A phenylalanine on one helix of a putative ankyrin-like protein offered its ring to an approaching binder, and the starting nanobody gathered side chains from all three CDR loops around it.

The target sequence: MTDGLSNEVIAGTFDLARQGRLGPLGEMLDAGVPVDVRNPRGDTLLIIAAYAEQTDVVADLIARGADKDAVNANGQTAVSCAVFRRNEPLLRMLLAAGADQDAGAHTAREVADQFQLTEMRAVLDSY

The starting nanobody: QVQLVETGGGLVQAGGSLRLSCVASGGSGSIELVGWFRQAPGKERDFVAGIYIENGDTYYQDSVKGRFTISRDNAKNTVYLQMNSLKPEDTAVYYCKALAFVGVDRTRIEYVWGRGTLVTVSS

Predicted starting complex, target first:
């Protein structure tokens, strides 16, 4: 499905997710940008939105059926990004939606342990 | 490649103060999180404080809260640890550690340690 999409359209769609531009992002998805489209680093829109702490975008992407367990080239997932940012509401949203906290090469637990993100570790342990 | 150098360690009397510096080079603009850790003789390395470079948010180990302050000067690529009301149990080698997101989309993780600086607090 991505064969007909230009690099500029894909990059622009990722910019919308990063910026939290929920309306324009939805228009791109409605127009046919795959919800699990990948940038050159293997990120999905969900991973970029999670890293940027755009909680409304994350919720919308989940509702659109985004792969909650997608792993980028660096082994990160949306869950591990939420842990890195110490964003408890985002982490709880992802876990409640069924995201696998053990996915990826840099698991959420490893990130939490590396920098003693103890509140995040407590949330992970509660699921 | 990111490199970290700690300075500012030394000998100080109990109740005194020191300020540690962690200077980053070699791609320091990719650093997103810096932490201070310490290792006392015969003990495991222990977390002290962390700071997010972009927004300045901080967090601390309970035992240092109110005595230590982590801060940053992004223009100098430097993270500081201000240590006040020092106690003999604060004696340790202090290390800074960085988490850097590298690559075009800043999605790859690199963890980097400094070489450490010794702090000795005499009674």
């Amino acid at each position: 499905m991505t064969d007909g999409l230009s690099n500029e359209v894909i990059a622009g769609t990722f910019d919308l997710a990063r910026q939290g531009r929920l309306g324009p992002l939805g228009e791109m998805l409605d127009a046919g940008v795959p919800v699990d489209v990948r940038n050159p680093r293997g990120d999905t829109l969900l991973i970029i939105a999670a890293y940027a702490e755009q909680t409304d975008v994350v919720a919308d992407l989940i509702a659109r059926g985004a792969d909650k367990d997608a792993v980028n080239a660096n082994g990160q997932t949306a869950v591990s990004c939420a842990v890195f940012r110490r964003n408890e509401p985002l982490l709880r949203m992802l876990l409640a939606a069924g995201a696998d906290q053990d996915a990826g090469a840099h698991t959420a637990r490893e990130v939490a342990d590396q920098f003693q993100l103890t509140e995040m570790r407590a949330v992970l342990d509660s699921y | 490649q990111v490199q970290l150098v700690e300075t500012g360690g030394g000998l100080v009397q109990a109740g005194g103060s020191l300020r540690l510096s962690c200077v980053a080079s070699g791609g320091s603009g990719s650093i997103e999180l810096v932490g201070w850790f310490r290792q006392a003789p015969g003990k495991e390395r222990d977390f002290v404080a962390g700071i997010y470079i972009e927004n300045g948010d901080t967090y601390y180990q309970d035992s240092v809260k109110g005595r230590f302050t982590i801060s940053r000067d992004n223009a100098k690529n430097t993270v500081y640890l201000q240590m006040n009301s020092l106690k003999p149990e604060d004696t340790a080698v202090y290390y800074c550690k960085a988490l850097a997101f590298v690559g075009v989309d800043r999605t790859r993780i690199e963890y980097v340690w400094g070489r450490g600086t010794l702090v000795t607090v005499s009674s």

None of these binders was made or tested; every structure and binding effect was computed. Numbering runs sequentially along each chain rather than by an antibody scheme.

That phenylalanine was F84. The nanobody's E32, L33, Y52, L99 and F101 lay against it, while L33 and L99 also reached the target's F115. Each candidate was built on the best design so far, the baseline, and compared with it.

Scoring I31P suggested essentially unchanged binding. Neither isoleucine nor proline at this CDR1 position kept steady contact with the target, and the baseline stayed.

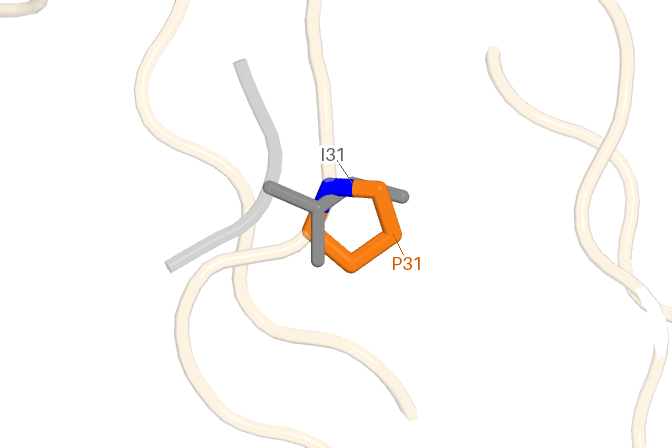
I31P, with no target residue near enough to draw; close-ups show old side chains in gray, new ones in orange and target residues in blue. Only one of the repeated predictions is pictured each time, with dashes for its possible hydrogen bonds; the description keeps to bonds found in a majority of the models.

E32Q+Y59S+F101P was predicted to bind far more weakly than the baseline. No reliable pose emerged. E32 had touched the target's F84, F101 had covered Y51 and F84, and Y59 in CDR2 had lain against R86 and L117 while hydrogen bonding to the F115 backbone. Losing two aromatic rings was plausibly costly, though no single mutation could be blamed.

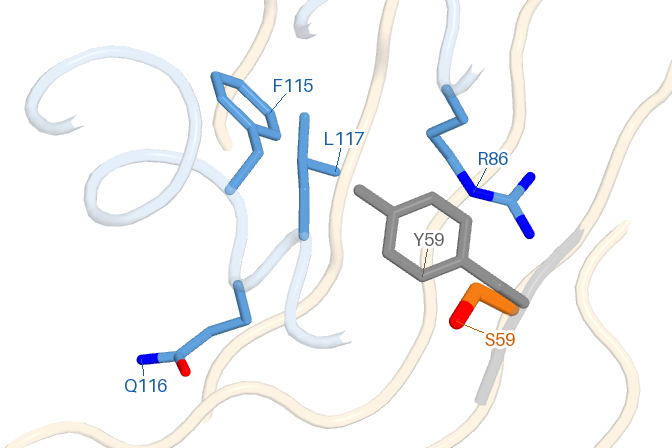
Y59S on the earlier pose, beside target R86, F115, Q116 and L117.

For F101L+D105G+Y111F, predicted affinity fell, again without a dependable pose. These CDR3 mutations removed the F101 ring, the hydroxyl of Y111 beside the target's Q114 and F115, and the D105 side chain that had hydrogen bonded to the target's N39. Their effects could not be separated.

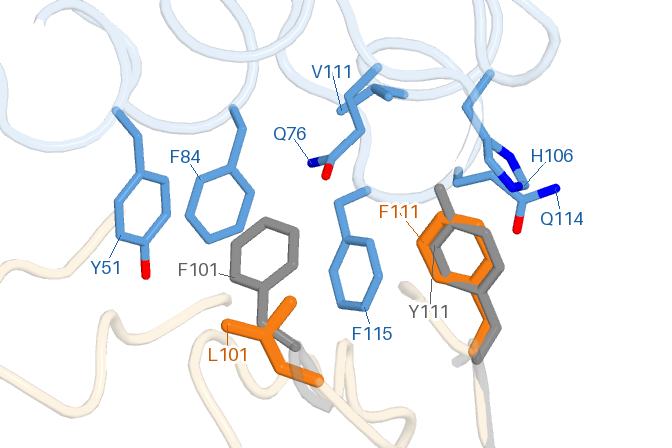
Y111F and F101L on the earlier pose, with target Y51, F84, Q114 and F115.

With I31P+D105L+T107G, the modelled complex formed more readily, and this became the baseline. D105 had touched the target's R41 but also sat near the like-charged D43; leucine merely grazed A73. T107's backbone hydrogen bond to the target's N74 gave way to light contact with A73 and N74, and P31 remained off the interface. Relief of charge repulsion and a more flexible CDR3 may both have helped.

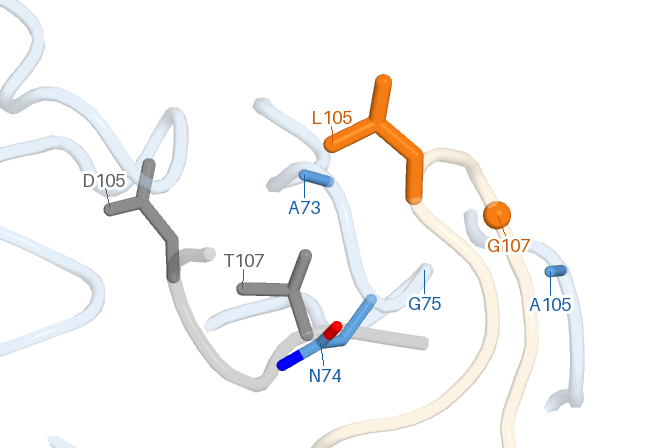
T107G and D105L near target A73, N74, G75 and A105.

I109Y weakened predicted binding. Like isoleucine, the tyrosine rested on the target's H106 and kept a backbone hydrogen bond to it, and it added a hydrogen bond to Q76. Elsewhere, the binder's E54 gained a bond to Y51, but L99 came off F84. The new polar contacts perhaps could not repay that lost packing.

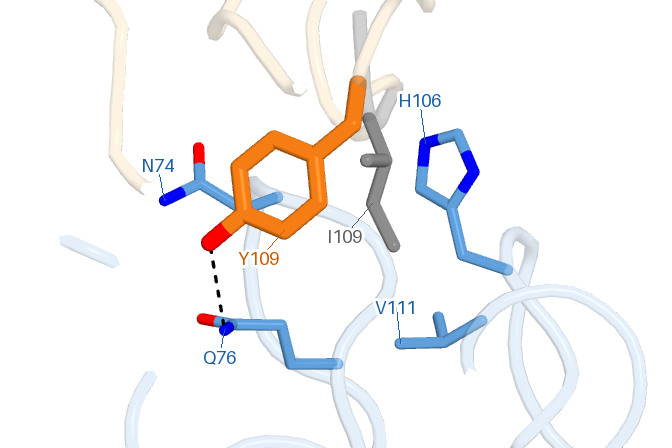
I109Y among target N74, Q76, H106 and V111.

Scoring Y59V+R106L+Y111F suggested poorer binding. Valine at 59 only brushed the target, without tyrosine's hydrogen bond to the F115 backbone. F111 kept the target's H106 but let go of Q114 and F115, while the binder's position 106 stayed peripheral. K97 also lost its hold on the Q114 backbone and F115. Fresh contacts from framework residues F37 and F47 apparently did not compensate.

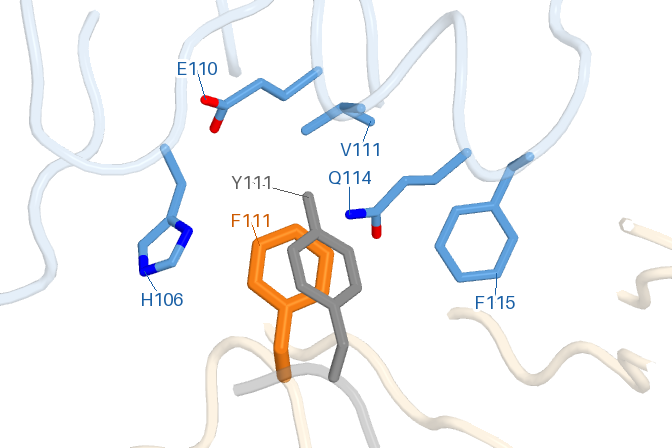
Y111F with target H106, E110, V111, Q114 and F115.

F101L, evaluated alone, was expected to bind more weakly than the baseline. Phenylalanine had packed against the target's Q76 and F84, whereas leucine sat against N74. The binder's Y52 and E54 gained hydrogen bonds, yet the result suggested that a ring reaching F84 was worth more.

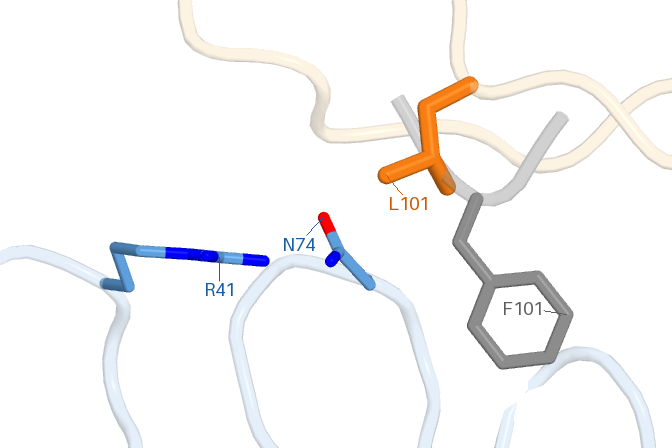
F101L near target R41 and N74.

For Y52R, computed affinity fell steeply, and no trustworthy pose was found. This CDR2 tyrosine had both packed on the target's F84 and hydrogen bonded to its backbone. Arginine probably gave up that fit while bringing positive charge close to the target's R85 and R86.

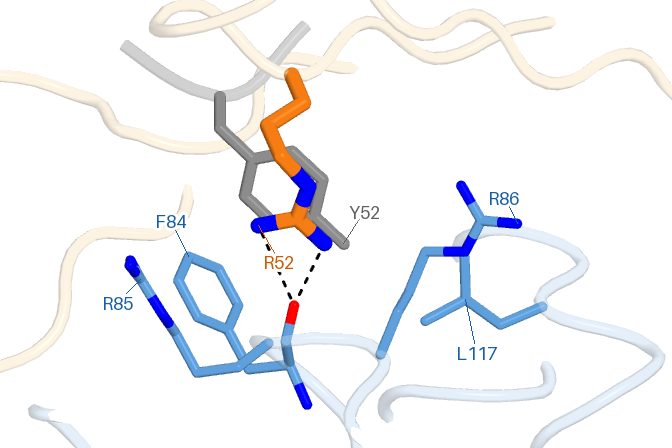
Y52R beside target F84, R85, R86 and L117.

Upon G107T, the complex was predicted to form less readily. The restored threonine leaned on the target's A73, where glycine had only skimmed A73 and N74. The contacts did not explain the drop, but this reversal showed that glycine mattered in this baseline, perhaps by allowing a backbone shape that threonine resists.

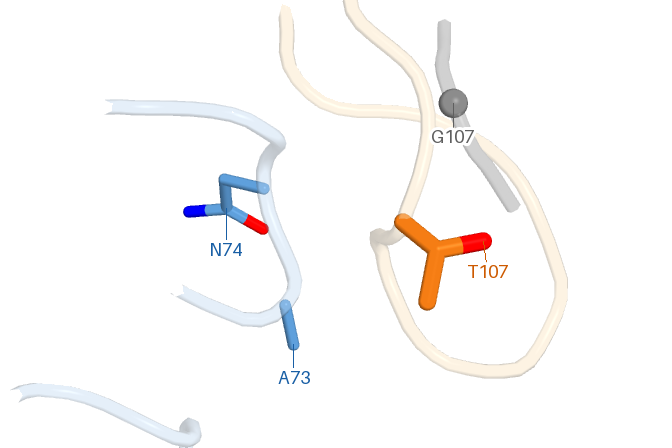
G107T next to target A73 and N74.

V34Y improved predicted binding and was carried forward. At the end of CDR1, tyrosine touched the target's F115 as lightly as valine had. The binder's Y52 gained a hydrogen bond to R86, while I109 lost contact with the target's H106. The contacts offered no clear explanation, so the benefit may have been indirect.

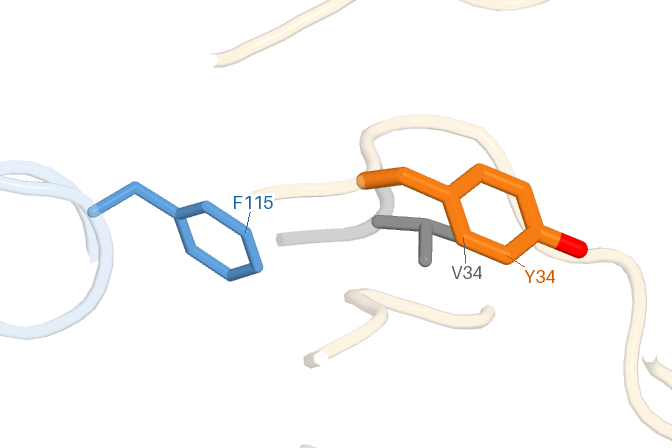
V34Y near target F115.

Scoring G35D+Y52W+L99P suggested much poorer binding, with no credible pose. G35 had lain at the edge of the target's F115, Y52 had hydrogen bonded to R86 and the F84 backbone, and L99 had spanned F84, V111 and F115. An acid near a greasy patch, a missing hydroxyl or a proline in CDR3 could each have done harm.

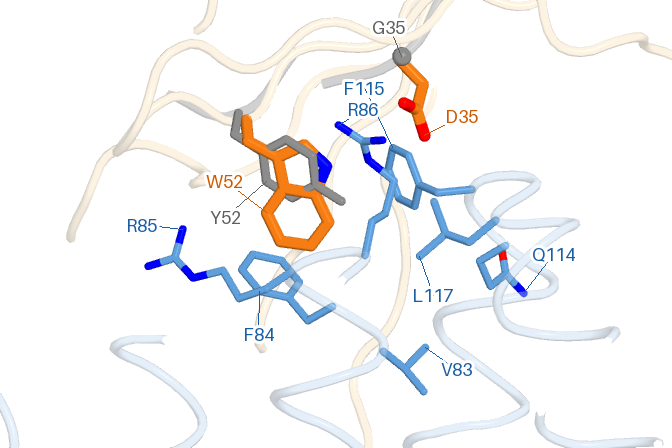
Y52W and G35D on the earlier pose, with target F84, R85, R86 and F115.

G35M+T58E+A98M was also predicted to bind far more weakly, and its pose was uncertain. The original residues had made only glancing contact, G35 and A98 with the target's F115 and T58 with R86. Longer side chains may have crowded the nanobody's own structure, but the cause remained unresolved.

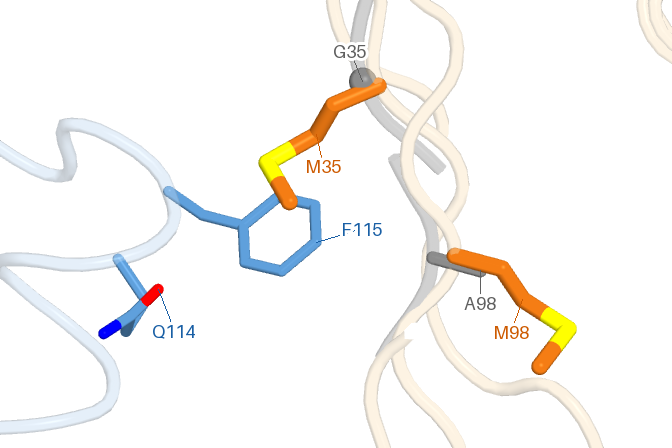
G35M and A98M on the earlier pose, near target Q114 and F115.

For V102W, predicted affinity rose, giving a new baseline. This CDR3 valine had made no lasting target contact. Tryptophan settled against the target's R41, D43, I47, I48, Y51, Q76 and C81, and its backbone hydrogen bonded to R41. The broad indole ring likely suited this hydrophobic patch with a polar rim. Nearby, the binder's F101 and V104 gained backbone hydrogen bonds to Q76 and N74 respectively, although Y52 lost its bond to R86 and Y111 left E110.

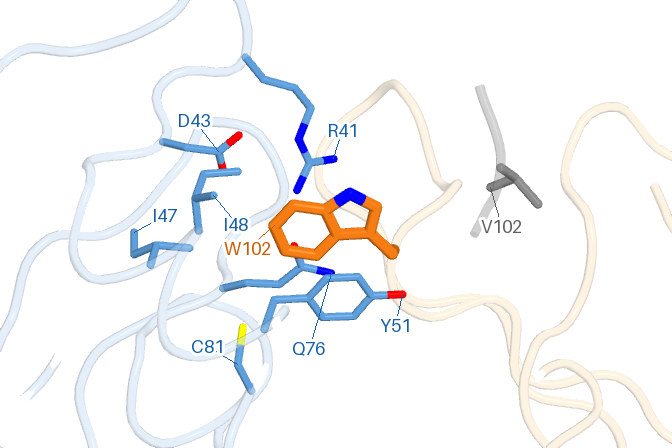
V102W with target R41, D43, I47, I48, Y51, Q76 and C81.

Upon L99T, the modelled complex formed less readily. Leucine had bridged the target's F84 and F115, but the shorter, more polar threonine reached only F115. The binder's W102 also slipped off Q76. A new hydrogen bond from E32 to the target's Y51 seemingly could not replace the hydrophobic bridge.

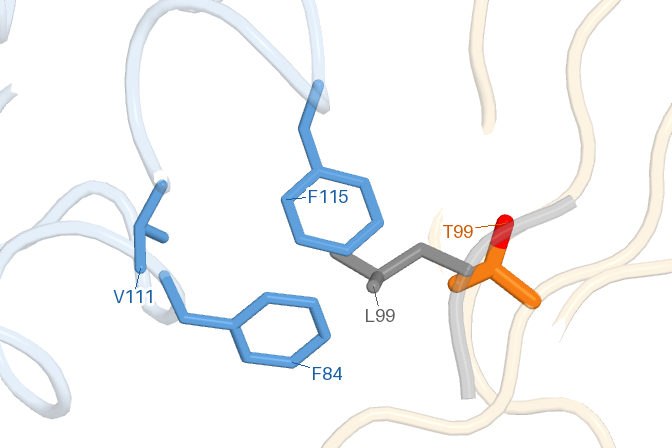
L99T among target F84, V111 and F115.

E32N+L33A+G107P sharply weakened predicted binding. N32 still touched the target's F84, but A33 kept only F115. Proline, which has no backbone NH, lost the hydrogen bond that G107 now made to N74. The binder's W102 also lost its bond to R41, and Y111 came off F115. Thinner packing and a stiffer loop could both have contributed.

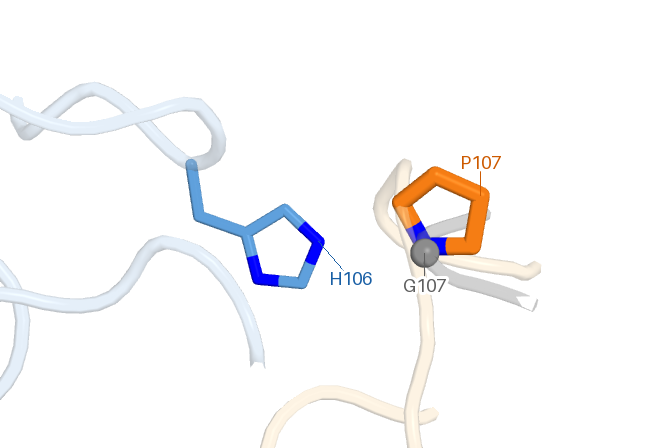
G107P near target H106.

The best design overall was I31P+V34Y+V102W+D105L+T107G, which had a confidently modelled interface and was predicted to bind far better than the starting nanobody.

Its sequence: QVQLVETGGGLVQAGGSLRLSCVASGGSGSPELYGWFRQAPGKERDFVAGIYIENGDTYYQDSVKGRFTISRDNAKNTVYLQMNSLKPEDTAVYYCKALAFWGVLRGRIEYVWGRGTLVTVSS

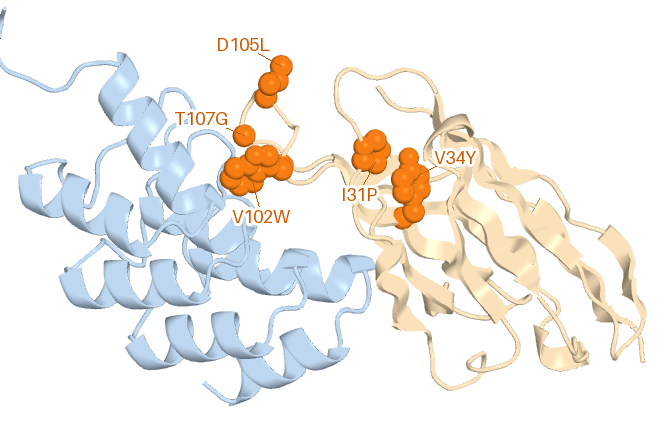
The final complex, with the target in pale blue, the binder in pale orange and the mutated side chains as orange spheres.

The predictions favored a binder that covered the target's F84 and F115 with hydrophobic side chains: leucine at 99, supported by L33, and aromatic rings at 52 and 101. They also favored tryptophan at 102 to fill the patch around the target's I47, I48 and Y51. The binder's Y59, K97 and Y111 held the stretch from Q114 to L117, although their individual contributions were never isolated. Glycine was preferred at 107, isoleucine over tyrosine at 109, and tyrosine over valine at 34. The changes to avoid were shrinking the side chains against F84, placing positive charge at 52, and trading hydrophobic packing for extra hydrogen bonds.